The target is the TnpV protein from Bacillota.

Target sequence: MERVIIGKKEYYEENGVYTPVVKETSFEELGGTYLMEGDYLLPNMELETTEAKPIGKYGSLRLMYLMKNNKVLYNSLSIQGKLQQHLVEINERANERLEKTIKQMMETYEVTENLKENNQMEWVRQVNNIKAMCEEVIYEEMIYA

Starting minibinder sequence: SSLSLESFSEYMKALMPEISDEEVEKVYDILKKYKGFKNSSPAQIVKFGLAILESIKNTEKNQ

However plausible they look, the structures and binding effects described here are computed predictions, not measurements.

Q44R, in helix 3 of the binder, leaves predicted binding about where it was. The starting design cannot be placed reliably on the target, so the glutamine has no contacts to compare. The arginine forms a salt bridge with target E48, but pairing these charges brings no evident benefit. The starting design remains the template, the best design so far and the one on which each new variant is built.

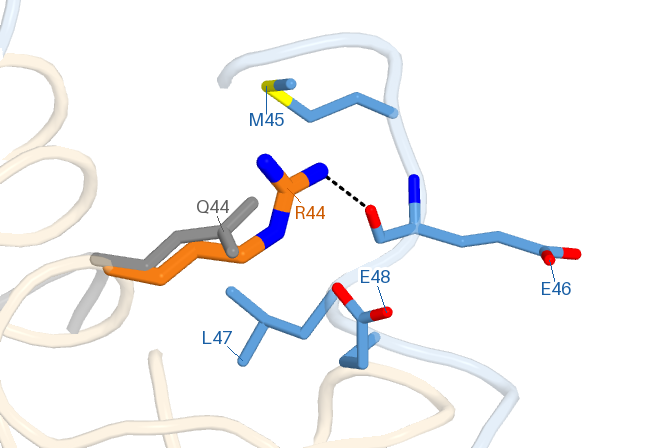
Q44R beside target M45, E46, L47 and E48, with the old side chain in gray, the new one in orange and target residues in blue. Each close-up shows one of several predicted models, with close polar atoms joined by dashes; only those that persist from model to model count as bonds in the text.

E60L, near the end of helix 3, also has no appreciable effect on predicted binding. The leucine rests against target Y40. An aromatic ring is a reasonable partner for a nonpolar side chain, but this contact does not improve on the template, and E60 stays.

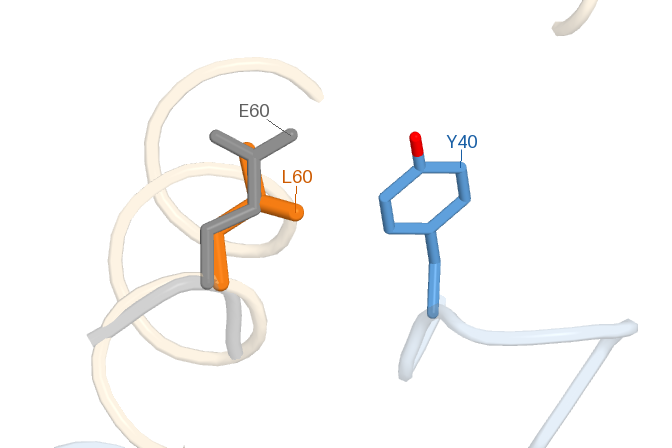
E60L next to target Y40.

With Y34V, in the binder loop between helices 2 and 3, predicted binding is essentially unchanged. Neither the tyrosine version nor the smaller valine version settles into a dependable position on the target, so the comparison says little about what this site needs. The substitution is dropped.

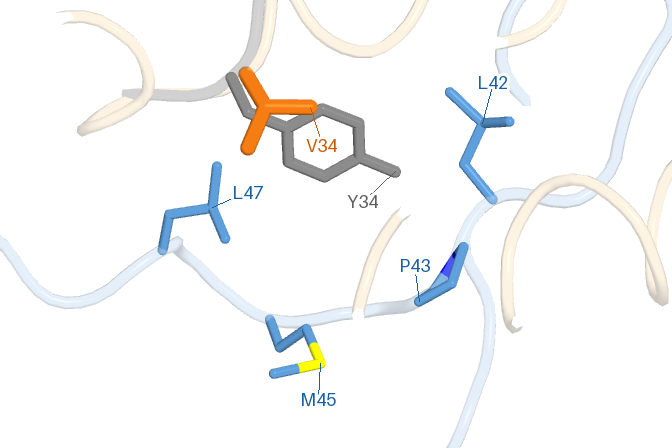
Y34V with target L42, P43, M45 and L47.

The helix 3 substitution I56L is predicted neither to strengthen nor to weaken binding. Leucine keeps the size and nonpolar character of isoleucine while moving its branch point, and it lies against target Y40. The template keeps its isoleucine.

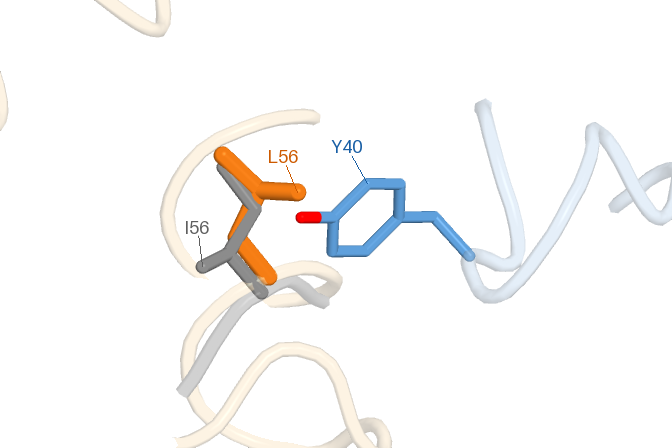
I56L alongside target Y40.

A14L, in helix 1, makes no real difference to predicted binding. The binder's placement is uncertain both before and after, leaving no trustworthy contacts by which to judge the larger side chain. The starting design is still the template.

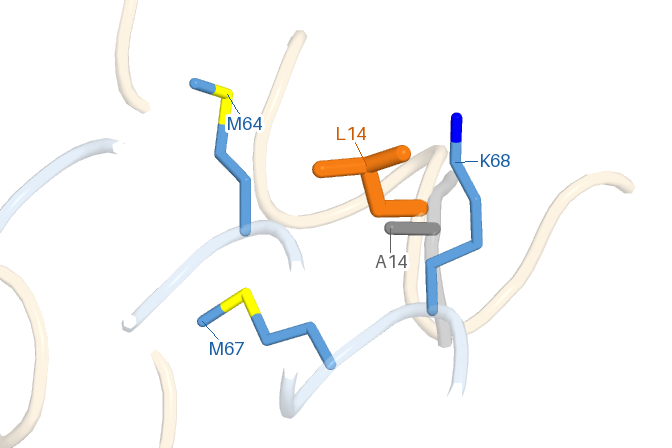
A14L near target M64, M67 and K68.

T59F, toward the end of helix 3, is predicted to strengthen binding greatly. Where the threonine design had no settled placement, the phenylalanine sits against target I6, D39, Y40 and L41. A large aromatic ring can cover this mostly nonpolar patch much more fully than a small polar side chain, and it probably anchors the helix. This variant becomes the template.

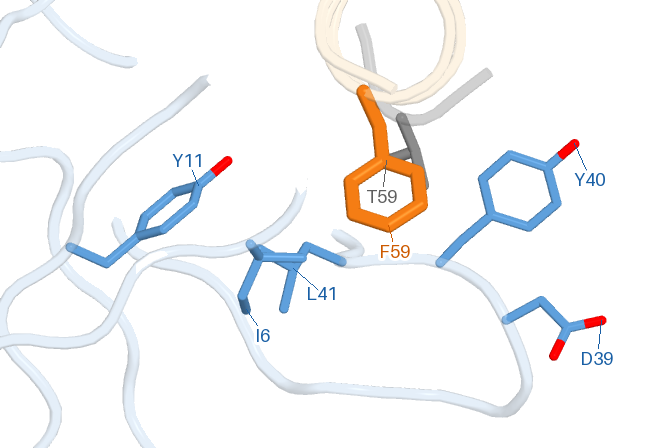
T59F among target I6, Y11, D39, Y40 and L41.

F48L, earlier in the same helix, is predicted to strengthen binding further. The phenylalanine contacts target M45 and L47; the leucine keeps both and adds target P43. Elsewhere, binder Q44 gains a hydrogen bond to the backbone of target E48, and binder A51 meets target F27. The smaller side chain may let the helix seat more closely. F48L is carried forward.

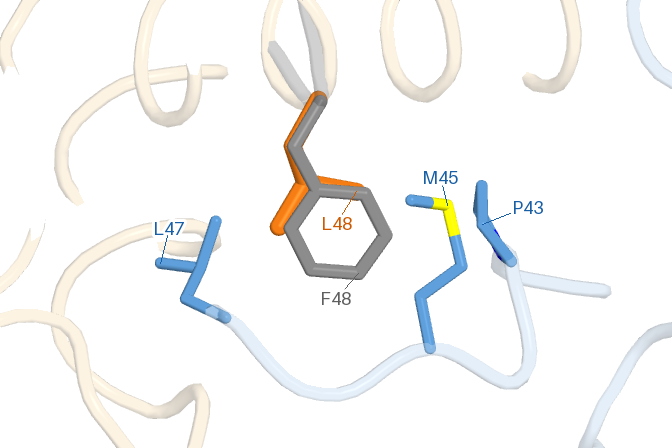
F48L with target P43, M45 and L47.

Predicted binding strengthens with S40A, in the loop leading into helix 3. The serine touches target L47 and hydrogen-bonds to the backbone of target E48. Alanine keeps only the L47 contact, and the bond from binder Q44 to E48 disappears too. A plain methyl group may suit the neighboring leucine better, while exposed hydrogen bonds often add little because water competes for them. S40A joins the template.

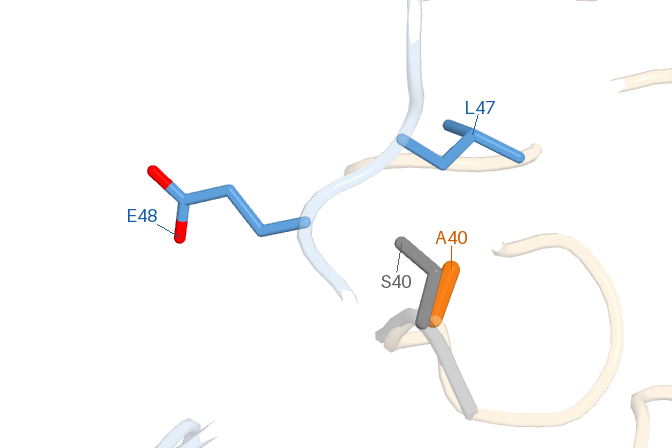
S40A beside target L47 and E48.

The loop substitution Y34H is predicted to weaken binding. The binder's tyrosine lies against target M45 and hydrogen-bonds to the backbone of target P43, whereas histidine only grazes target M45 and L47. The rest of the loop changes partners: binder K35 and F37 lose contacts with target L47, while binder K35 and N39 pick up target T49. The smaller, more polar ring may shift the loop into a less favorable position. The template is unchanged.

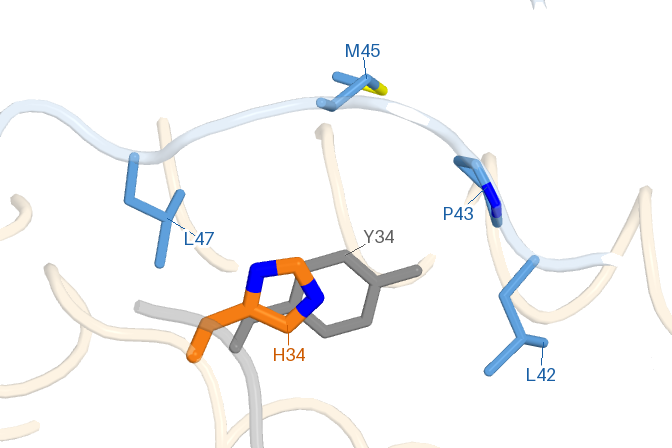
Y34H near target L42, P43, M45 and L47.

A43P, near the start of the binder's helix 3, is predicted to strengthen binding. Alanine reaches only target L83, while proline contacts both L83 and L87. Binder A51 also gains a contact with target P43, although binder K35 and F37 lose theirs with target L47. Proline is well tolerated in the first turn of a helix, where it may stiffen the backbone while offering the leucines more nonpolar surface. The substitution is kept.

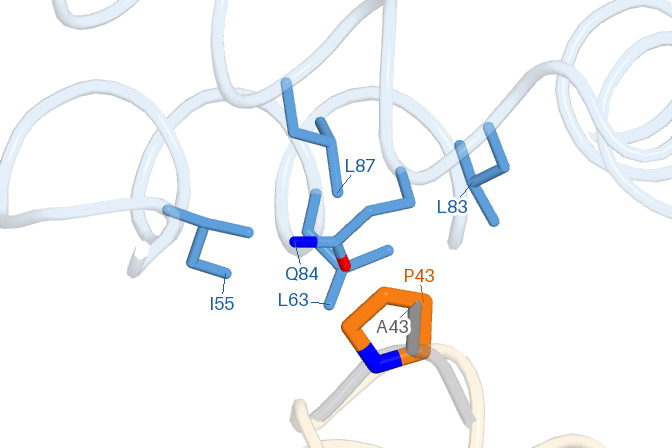
A43P among target I55, L63, L83, Q84 and L87.

Y34F, back in the binder loop, leaves predicted binding much the same. Removing the hydroxyl eliminates the hydrogen bond to the backbone of target P43, and the ring only brushes target P43, M45 and L47. That bond therefore seems dispensable, and its loss alone is unlikely to explain the histidine result. Unlike histidine, phenylalanine leaves the loop's other contacts as they were. The template retains Y34.

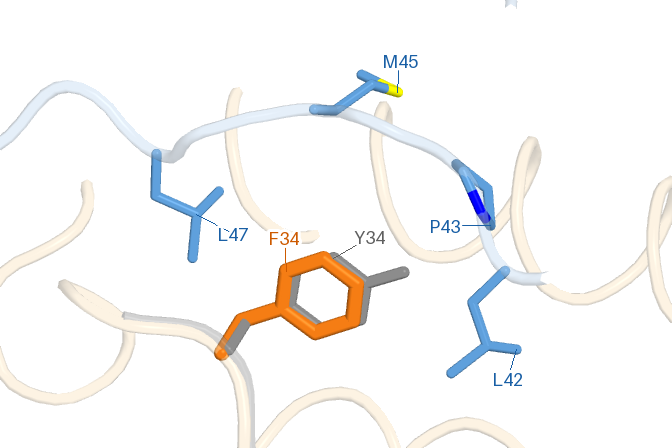
Y34F alongside target L42, P43, M45 and L47.

At the far end of helix 3, K61L is predicted to weaken binding. The lysine forms a salt bridge with target E24, while leucine finds no lasting partner. Binder E54 also loses its hydrogen bonds to the backbone of target S26 and F27, and binder S55 leaves target Y34. New contacts with target K71 and L47 do not compensate. The charge pair probably helps hold this end of the helix in place, and K61 stays.

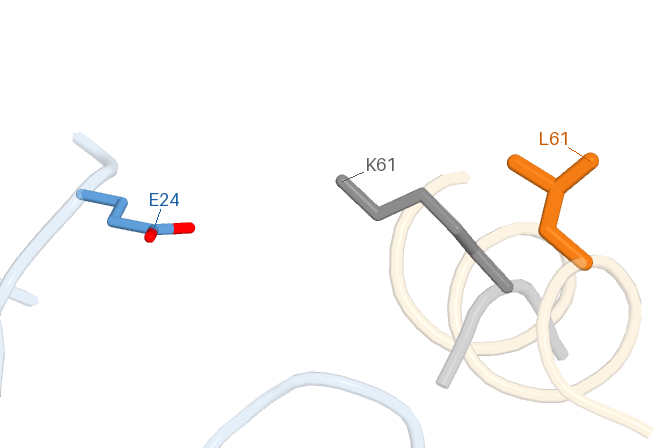
K61L next to target E24.

Predicted binding weakens with S55W, also in helix 3. The serine fits against target Y34 and P43. Tryptophan contacts target Y34, Y40 and L41 and hydrogen-bonds to target Y11, but its neighbors pay a price: binder F59 loses target I6 while picking up G7, and the hydrogen bonds from binder E54 to target S26 and from binder N58 to target K9 are lost. The bulky ring appears to displace a well-seated stretch of helix. The variant is set aside.

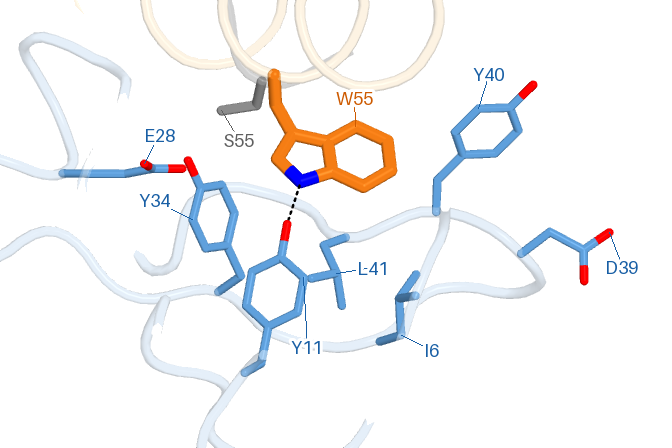
S55W among target I6, Y11, E28, Y34, D39, Y40 and L41.

L15Y, in helix 1, is predicted to strengthen binding. Tyrosine preserves the leucine's contacts with target M67 and Y74, extends to target K71 and hydrogen-bonds to target N75. Binder Y11 gains a hydrogen bond to the backbone of target S60, and binder F37 and P43 meet target L47 and Q84, respectively. A ring with a polar tip seems well matched to this nonpolar patch with a polar rim. This variant is the new template.

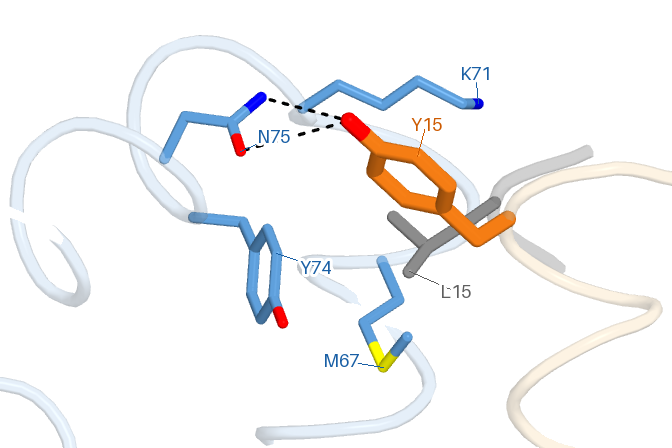
L15Y with target M67, K71, Y74 and N75.

One residue earlier, A14S is predicted to weaken binding sharply. The alanine nestles against target K68, but serine makes no stable contact. Binder Y11 also loses its hydrogen bond to target S60 and its packing against target L63 and M64. Serine is barely larger than alanine, so its polarity or lower helix propensity is a likelier cause than bulk. The template keeps A14.

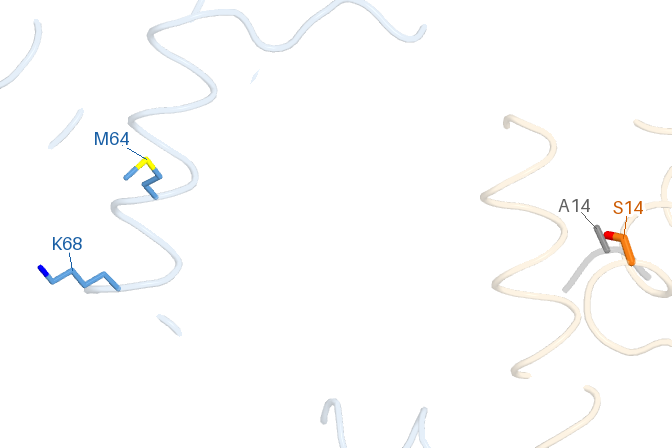
A14S beside target M64 and K68.

A14M, at the same helix 1 position, is also predicted to weaken binding greatly. Methionine loses the contact with target K68 without finding another, and binder Y11 again lets go of target S60, L63 and M64. Since methionine is nonpolar and favors helices, those properties are apparently not enough; its length may be the obstacle. It is not adopted.

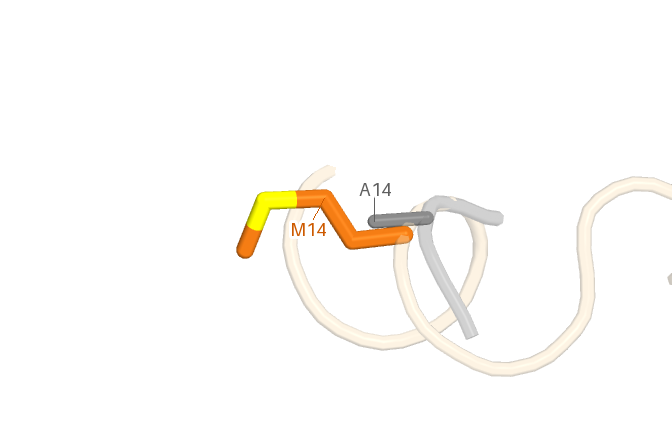
A14M with the old binder laid onto the new pose and no target residue close enough to draw.

With A14F, predicted binding is much weaker than the template's. The ring contacts target K71 and Y74 in place of K68, but binder Y11 loses its bond to target S60, binder P43 leaves target Q84, and binder V46 leaves target M67. Taken together, the variants suggest that position 14 needs to be both small and nonpolar, and alanine stays. A14L probably looked harmless because that earlier template had no settled interface to disturb.

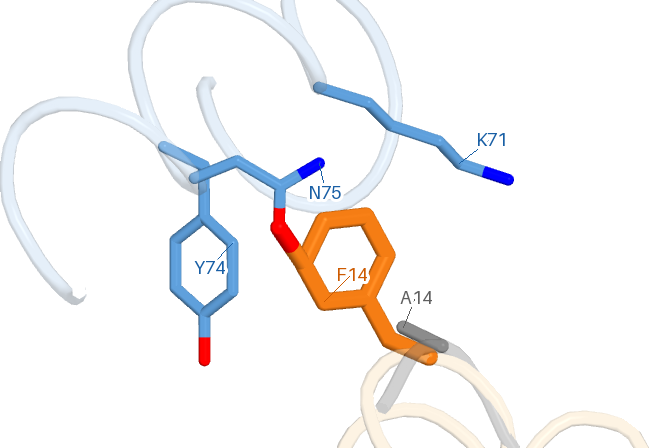
A14F near target K71, Y74 and N75, with the old binder laid onto the new pose.

Y11W, in the binder's helix 1, is predicted to weaken binding severely. The tyrosine hydrogen-bonds to the backbone of target S60 and lies against target L63, M64 and M67, while tryptophan holds no consistent contact. Binder A14 also loses target K68, and binder Y15 loses target K71 and Y74. The larger ring probably cannot fit the tyrosine's site and dislodges this part of the helix. Y11 is retained.

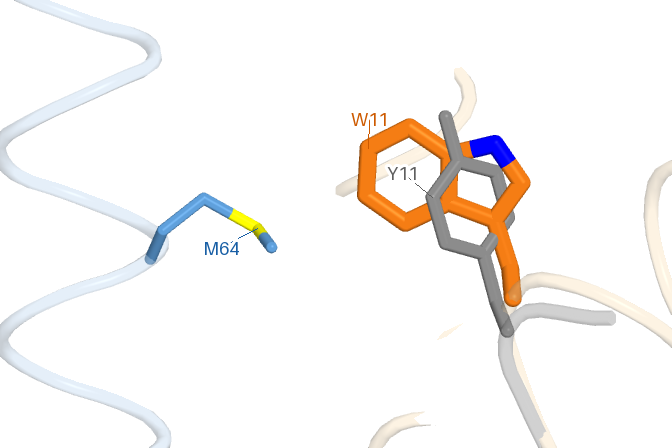
Y11W near target M64, with the old binder laid onto the new pose.

The best design overall combines L15Y, S40A, A43P, F48L and T59F. It has a confidently modelled interface and is predicted to bind far more strongly than the starting design.

Final sequence: SSLSLESFSEYMKAYMPEISDEEVEKVYDILKKYKGFKNASPPQIVKLGLAILESIKNFEKNQ

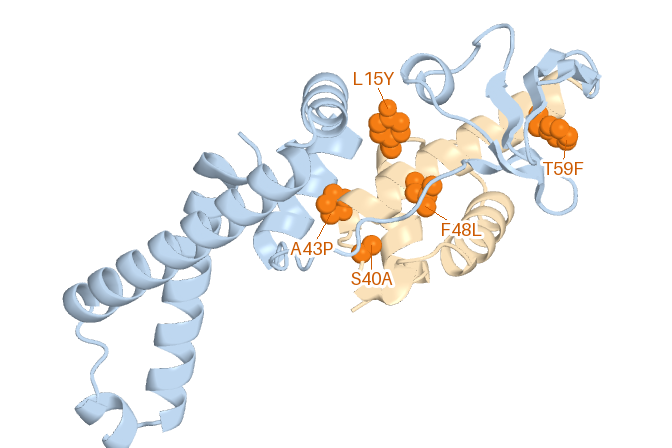
The whole final complex, with the target in pale blue, the binder in pale orange and the side chains that differ from the start as orange spheres.

The predictions favor a binder whose helix 3 is held at both ends. Toward the C-terminus, that means phenylalanine at 59 against target I6, Y40 and L41, a positive side chain at 61 for target E24, and a small residue at 55. Toward the helix's start, it means proline at 43 against target L83 and L87, and leucine at 48 against target M45 and L47. In the preceding loop, alanine is preferred to serine at 40, and either tyrosine or phenylalanine serves at 34.

On helix 1, the predictions favor tyrosines at 11 and 15, each combining packing with a hydrogen bond along the target's helical surface from S60 to N75, and alanine at 14 against target K68. They argue against a larger or more polar residue at binder position 14, tryptophan at 11 or 55, histidine at 34 and leucine at 61. Extra contacts from a bulky side chain are not expected to help when they pull its neighbors off the target.